Side-chain swaps in a minibinder against a BRCT domain-containing protein

The target, a BRCT domain-containing protein from Pseudodesulfovibrio, has this sequence: MPESRARAIMVETGLAEEEYSDLSEWELWEAICKLPGSFRQQFYAPEICFTGFGRGKEKAMLQEIARMNGYIVRSDVTNGLTFLCCGPEPGPAKIEKAEFRGVEMISLESFLGAVGIPMP

The starting design is a 66-residue minibinder: QEERSIRELEEQMRRLAELFREIVKEDEGLSPEHIRYMAEIFLHAVERIIRRIERLRERARRRRRR

This is the structural model for those sequences.
């Protein structure tokens, strides 16, 4: 299985191959986020929550990048959450919920890598 | 079709720029190193949007030649 998850989703859309064949992973996820919501749910769009990035515009910018890349952004650790992305000062309650629910905790570097942005 | 997608990408870029501008203006005293860190993330995100727009414009030109 050399193909990515994003490419597999694009094949299922029925779009002409030329519409996505030369897109990067980030661009494929961006295209996926524009699909109808019910269609996206069939492919288990990843749900992400950010903790430890403060209350300011930094978190908002990371959330917008996630939305642009096909993630569903959550404000807390919900039952369907795929990832908890932990910054420098993660909230203890969110960590506890993630551990209780078995939610994968990832670093900012891991998230940025998944969306094709190199870590500064 | 490409035109609508390009407008949506331009809106995404504008929204990212607004968020980054607020980060730079933030009164809470972010260090210059922290601002540089966020700037690099922002610039890479915008760069990817710009490349996407360029591809859509190229596709539109190819379609018109046919």
């Amino acid at each position: 299985m050399p193909e990515s998850r994003a490419r597999a989703i694009m094949v299922e859309t029925g779009l002409a191959e030329e519409e996505y064949s030369d897109l990067s992973e980030w661009e494929l996820w961006e295209a996926i986020c524009k699909l109808p919501g019910s269609f996206r749910q069939q492919f288990y769009a990843p749900e992400i929550c950010f903790t430890g990035f403060g209350r300011g515009k930094e978190k908002a910018m990371l959330q917008e990048i996630a939305r642009m890349n096909g993630y569903i952004v959550r404000s807390d650790v919900t039952n369907g959450l795929t990832f908890l992305c932990c910054g420098p000062e993660p909230g203890p309650a969110k960590i506890e919920k993630a551990e209780f629910r078995g939610v994968e905790m990832i670093s900012l570097e891991s998230f940025l890598g998944a969306v094709g942005i190199p870590m500064p | 079709q490409e035109e609508r997608s390009i407008r949506e990408l331009e809106e995404q870029m504008r929204r990212l720029a607004e968020l980054f501008r607020e980060i730079v203006k933030e009164d809470e005293g972010l260090s210059p190193e922290h601002i540089r860190y966020m700037a690099e993330i922002f610039l890479h995100a915008v760069e990817r949007i710009i490349r996407r727009i360029e591809r859509l414009r190229e596709r539109a030109r190819r379609r018109r030649r046919r």

The site centres on a target helix bearing E58, A60, M61, E64, I65 and M68, with K57 just before it. Beside it lie the target's L108, L112 and V115 and its tail, G116 to P120. The binder lays two helices across this surface, the first contributing residues between Q12 and I23, the second between H34 and R52. All structures and binding effects described here come from computation, and none has been measured. Each candidate is built from, and compared with, the working design, the best found up to that point.

The first candidate, P32K/R48Q, gives a large predicted gain. Binder position 32 makes no lasting target contact as proline or lysine. On the second helix, R48 rests against the target's G116, whereas Q48 hydrogen-bonds to the backbone of V115 and G116. A neutral amide suits exposed backbone, which may explain the gain, but removing a helix proline could also matter, and the swaps are not tested apart. Both enter the working design.

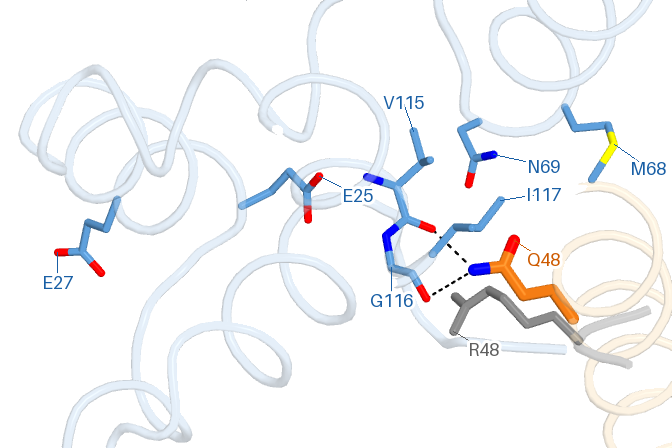
R48Q near the target's V115, G116 and I117, with the old side chain gray, the new one orange and target residues blue. Here and below, any dashes link polar atoms that lie close in one sampled model; some don't hold up in repeat predictions, and the text doesn't count them.

R52Y is predicted to impair binding severely. Further along the second helix, R52 hydrogen-bonds to the target's N69 and the backbone of M68, while tyrosine finds no steady partner. The rigid ring probably cannot reproduce the reach and donor geometry of arginine, and R52 stays.

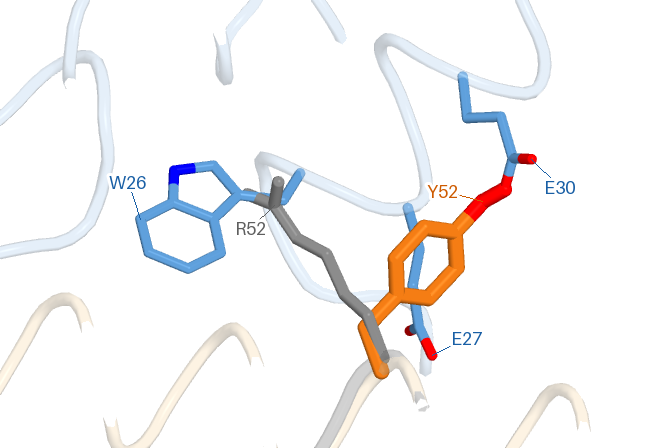
R52Y, with the old binder laid onto the new pose, beside the target's W26, E27 and E30.

With H34W, predicted affinity is higher. Near the start of the second helix, H34 offers a hydrogen bond to the target's E58. Tryptophan preserves it and also packs against F53, E58 and P88. The indole seems well suited here because it combines an NH donor with a broad nonpolar face. The binder's E40 and I41 also move from the target's P120 to M119. W34 is carried forward.

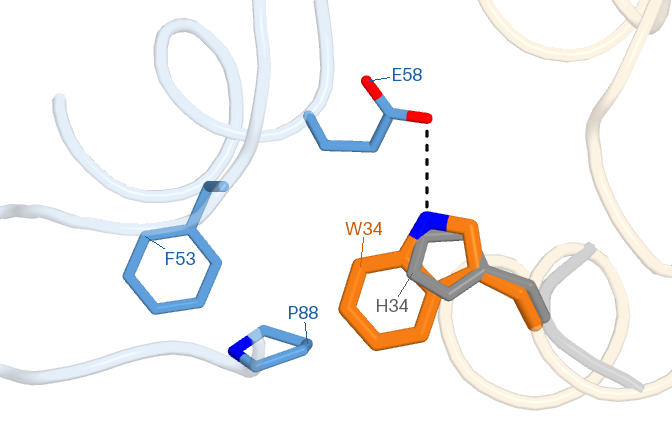
H34W, with the old binder laid onto the new pose, among the target's F53, E58 and P88.

Y37N/R55Q produces a predicted loss. On the second helix, Y37 lies against the target's L108 and M119, but the smaller asparagine meets P120 instead, as do the binder's E40 and I41. R55 only grazes the target's D22, and glutamine has no stable contact. Either swap could be responsible, and neither is kept.

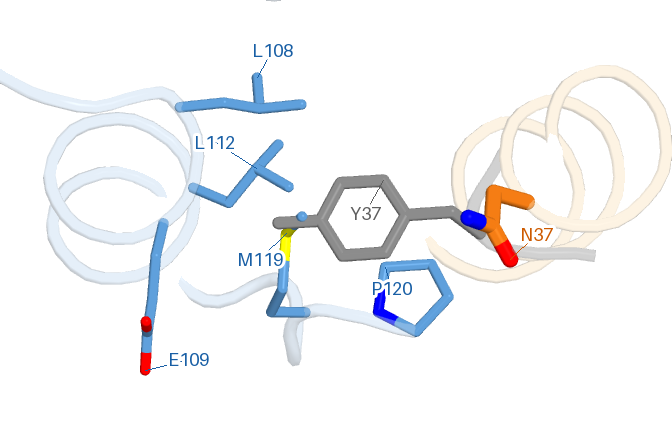
Y37N with the target's L108, L112, M119 and P120.

Q12H is predicted to improve binding. This first-helix position leans on the target's M68 with either side chain, but histidine adds a hydrogen bond to E64. A ring that can both pack and donate plausibly fits this boundary between methionine and carboxylate. Although the binder's L16 leaves M68 and Q48 loses its bond to G116, H12 joins the working design.

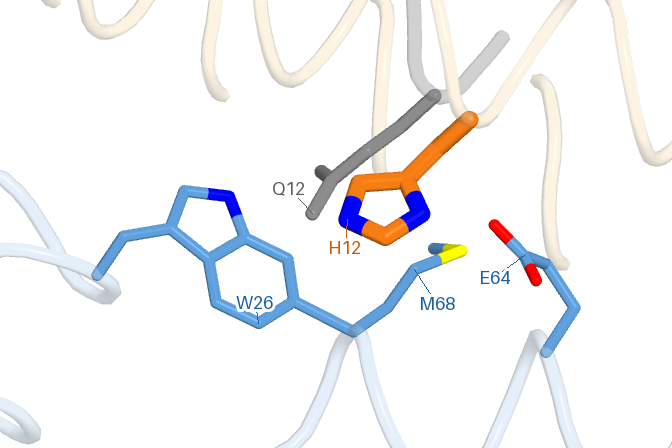
Q12H beside the target's W26, E64 and M68.

A large predicted loss follows A45Q. Midway along the second helix, A45 sits against the target's I65. Glutamine touches both I65 and I117, but the binder's Q48 loses its bond to the V115 backbone and E40 leaves M119. The likely difficulty is a longer, polar side chain wedged between hydrophobic residues where a methyl group suffices. Alanine remains.

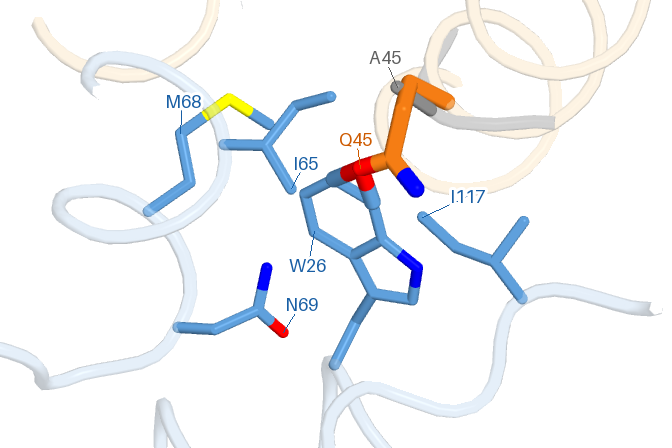
A45Q, with the old binder laid onto the new pose, near the target's I65, M68, N69 and I117.

For S5D/L56V, predicted affinity is lower. Neither original residue has a steady target contact. D5, early in the first helix, brings a negative charge close to the target's E30, while V56, on the second, just brushes S24. Repulsion is one possible cause and valine's weaker helix preference another. The pair is discarded.

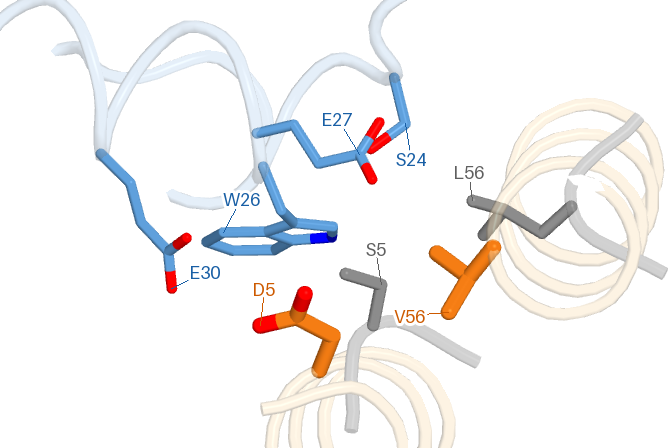
S5D/L56V with the target's S24, W26, E27 and E30.

H12M/M38K is predicted to impair binding greatly. M12 retains the packing on the target's M68 but cannot hydrogen-bond to E64. On the second helix, M38 packs against the target's E58 and M61; lysine forms a salt bridge with E58 but gives up M61, and the binder's W34 stops packing on E58. The new charge pair apparently fails to repay these losses, whose separate costs are unknown. Both swaps are dropped.

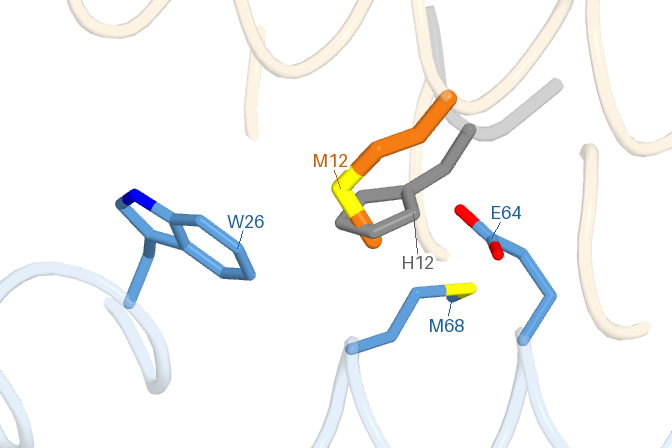
H12M beside the target's W26, E64 and M68.

I41E brings a large predicted loss. I41 reaches from the second helix to the target's M61, L112 and M119. With glutamate, no reliable bound arrangement emerges, so there are no new contacts to interpret. Burying a carboxylate among these nonpolar side chains would be costly, which is the probable explanation. I41 is retained.

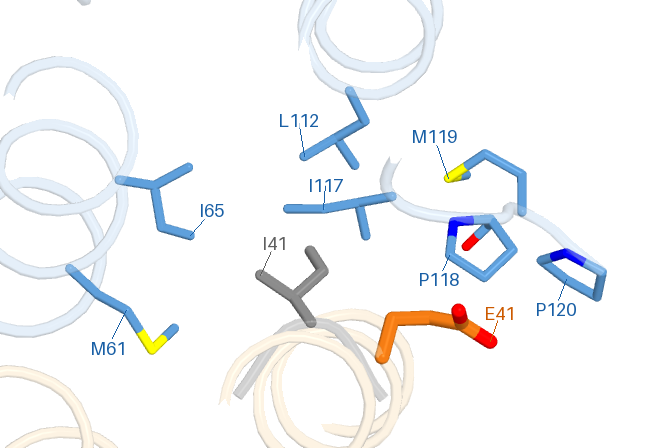
I41E among the target's M61, I65, L112, I117 and M119.

Y37K leaves predicted affinity essentially unchanged. Like asparagine earlier, lysine exchanges the target's L108 and M119 for P120. Elsewhere, the binder's E22 gains a salt bridge with the target's K57. An aromatic ring therefore appears dispensable at position 37, and its removal alone is an unconvincing explanation for the Y37N/R55Q result. The working design keeps Y37.

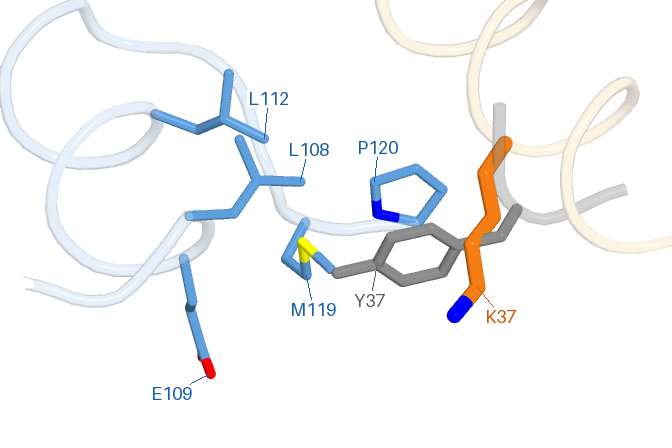
Y37K with the target's L108, L112, M119 and P120.

R52Y, now made in the design carrying W34 and H12, gives a large predicted loss. This time tyrosine packs on the target's W26, but arginine's hydrogen bond to the M68 backbone disappears, and the binder's F42 loses M61. That backbone bond is missing from both tyrosine candidates, suggesting that it matters more than the new aromatic contact. Arginine stays.

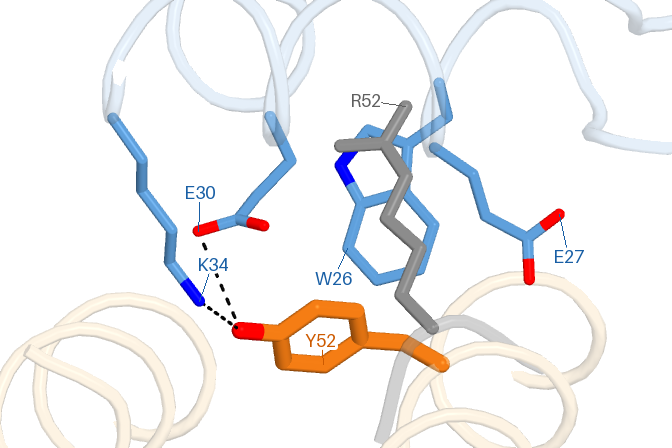
R52Y, with the old binder laid onto the new pose, near the target's W26, E27, E30 and K34.

L19Y/D27N yields a predicted gain. On the first helix, L19 covers the target's A60 and M61, and tyrosine extends that coverage to K57, whose aliphatic stem can support a ring. The binder's L16 also gains M61 and I65, and Q48 recovers its bond to the G116 backbone. Position 27, in the binder's loop, stays clear of the target with either residue. Tyrosine is the more obvious contributor, though no candidate isolates it, and both swaps are adopted.

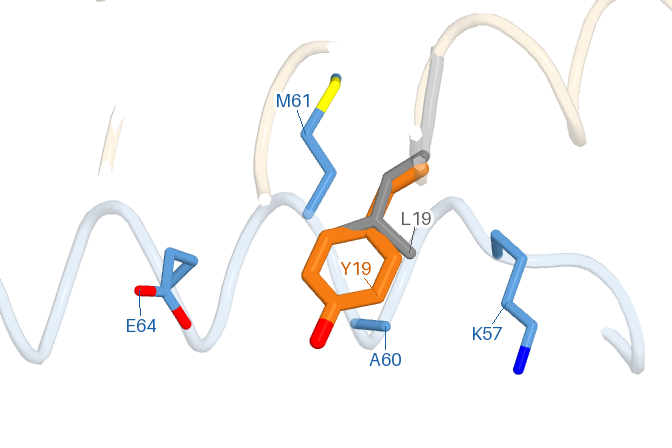
L19Y against the target's K57, A60, M61 and E64.

Predicted affinity is much lower with L9R/I23V. Both swaps are on the first helix, where position 9 has no lasting target contact before or after. I23 touches the target's K57, E58 and M61, while the shorter valine no longer reaches M61. Poorer coverage of that methionine may be the cause, although R9 could also disturb packing within the binder. Neither is carried forward.

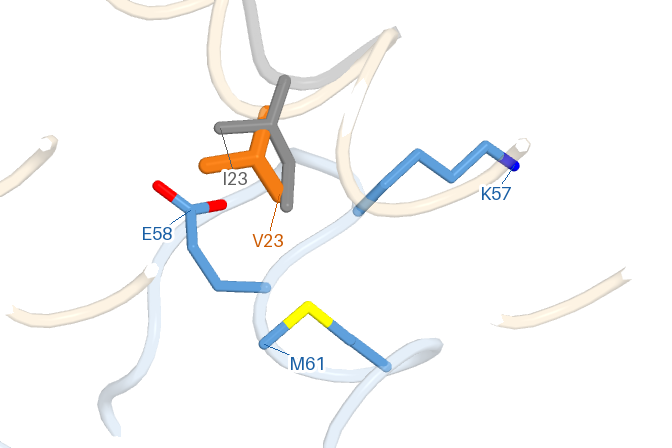
I23V beside the target's K57, E58 and M61.

I49E is predicted to impair binding sharply. I49 packs from the second helix against the target's M68, and the glutamate candidate cannot be placed on the target with confidence. As at position 41, a charge is probably a poor substitute for a hydrocarbon facing methionine. I49 remains.

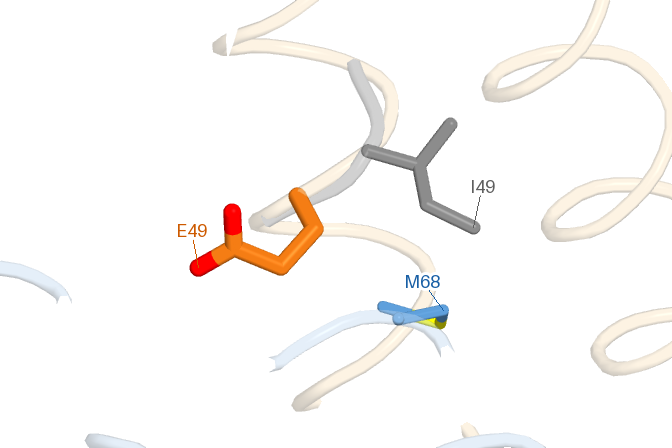
I49E, with the variant laid onto the earlier design's pose, next to the target's M68.

Q1R/R62Y makes no appreciable difference to predicted binding. These positions lie at the binder's N-terminus and far down its second helix, and neither engages the target before or after the swap. The working design stands.

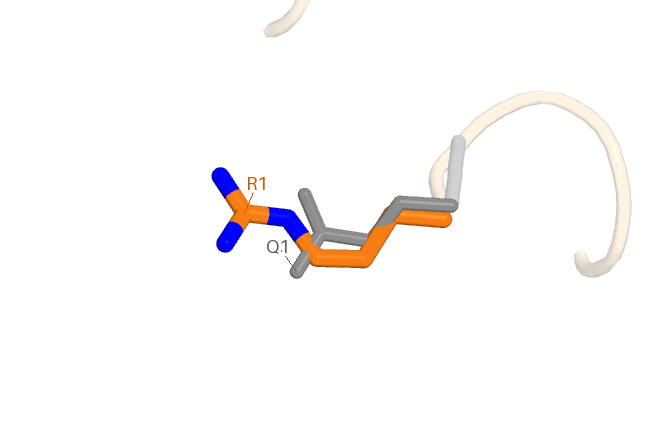
Q1R, with the old binder laid onto the new pose and no target residue close enough to be drawn.

With E40D, predicted affinity stays about level. Both acids touch the target's M119 from the second helix. The binder shifts somewhat and its Y19 gains contact with the target's E64, but side-chain length at position 40 seems to matter little. E40 is kept.

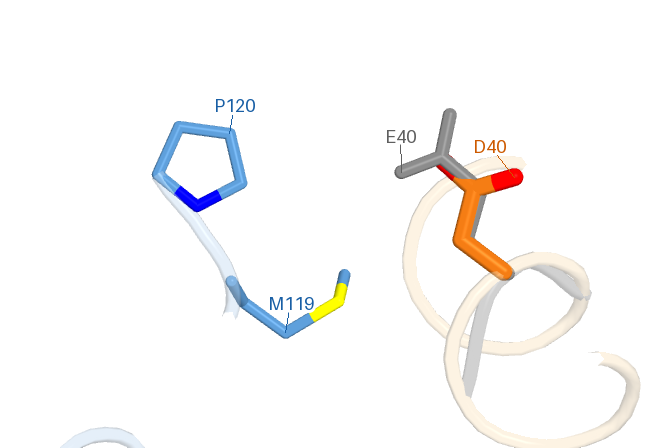
E40D beside the target's M119 and P120.

M38F/F42H causes a large predicted loss. Both original second-helix residues pack on the target's M61, with M38 also meeting E58, and the candidate has no dependable binding pose. A rigid ring may crowd the space that flexible methionine fills, or histidine may be too polar to replace phenylalanine. The effects cannot be separated, and both swaps are set aside.

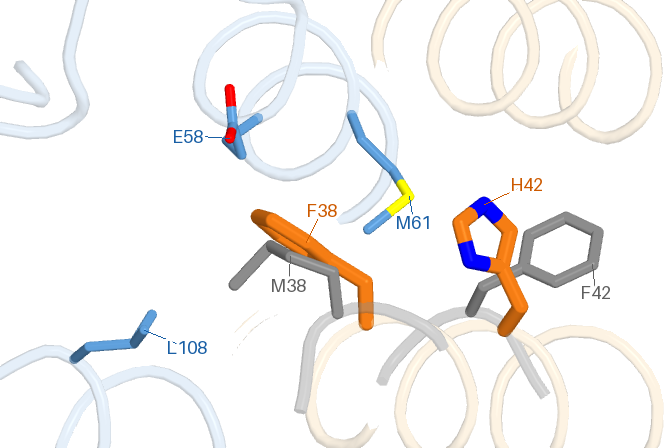
M38F/F42H, with the variant laid onto the earlier design's pose, near the target's E58, M61 and L108.

S5K is neutral for predicted binding. Serine has no steady partner, whereas lysine forms a salt bridge with the target's E12. Such a peripheral pair may earn little in competition with water. Neither charge tried at position 5 brings a predicted benefit, and S5 stays.

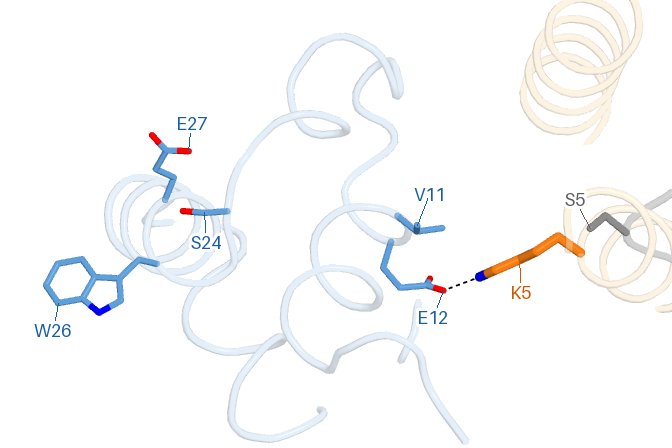
S5K near the target's E12, S24, W26 and E27.

The best design overall carries Q12H/L19Y/D27N/P32K/H34W/R48Q. Its interface is modelled with confidence, and it shows a large predicted gain over the start. Its sequence is: QEERSIRELEEHMRRLAEYFREIVKENEGLSKEWIRYMAEIFLHAVEQIIRRIERLRERARRRRRR

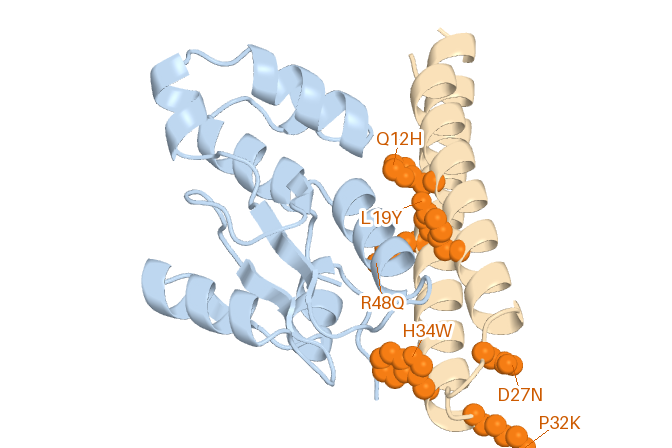
The final complex, with the target pale blue, the binder pale orange and side chains that differ from the start as orange spheres.

For this target, the predictions favor a nonpolar centre bordered by well-placed hydrogen bonds. The binder's L16, Y19, F20, I23, M38, I41 and F42 surround the target's M61, with I41 also reaching L112 and M119. Binder position 45 suits a small residue against the target's I65, and position 49 a hydrophobic one against M68. At the border, the favored binder residues are rings that both pack and hydrogen-bond, W34 at the target's E58 and H12 at E64, together with donors to the target's backbone, Q48 at V115 and G116 and R52 at M68. Support for Y19 and Q48 comes only from paired swaps.

The predictions disfavor acids at binder positions 41 and 49, glutamine at 45 and tyrosine at 52, and, less certainly, shortening I23 or replacing M38 and F42. Positions 37 and 40 tolerate some change, while extra salt bridges and swaps at the binder's ends offer no clear predicted advantage.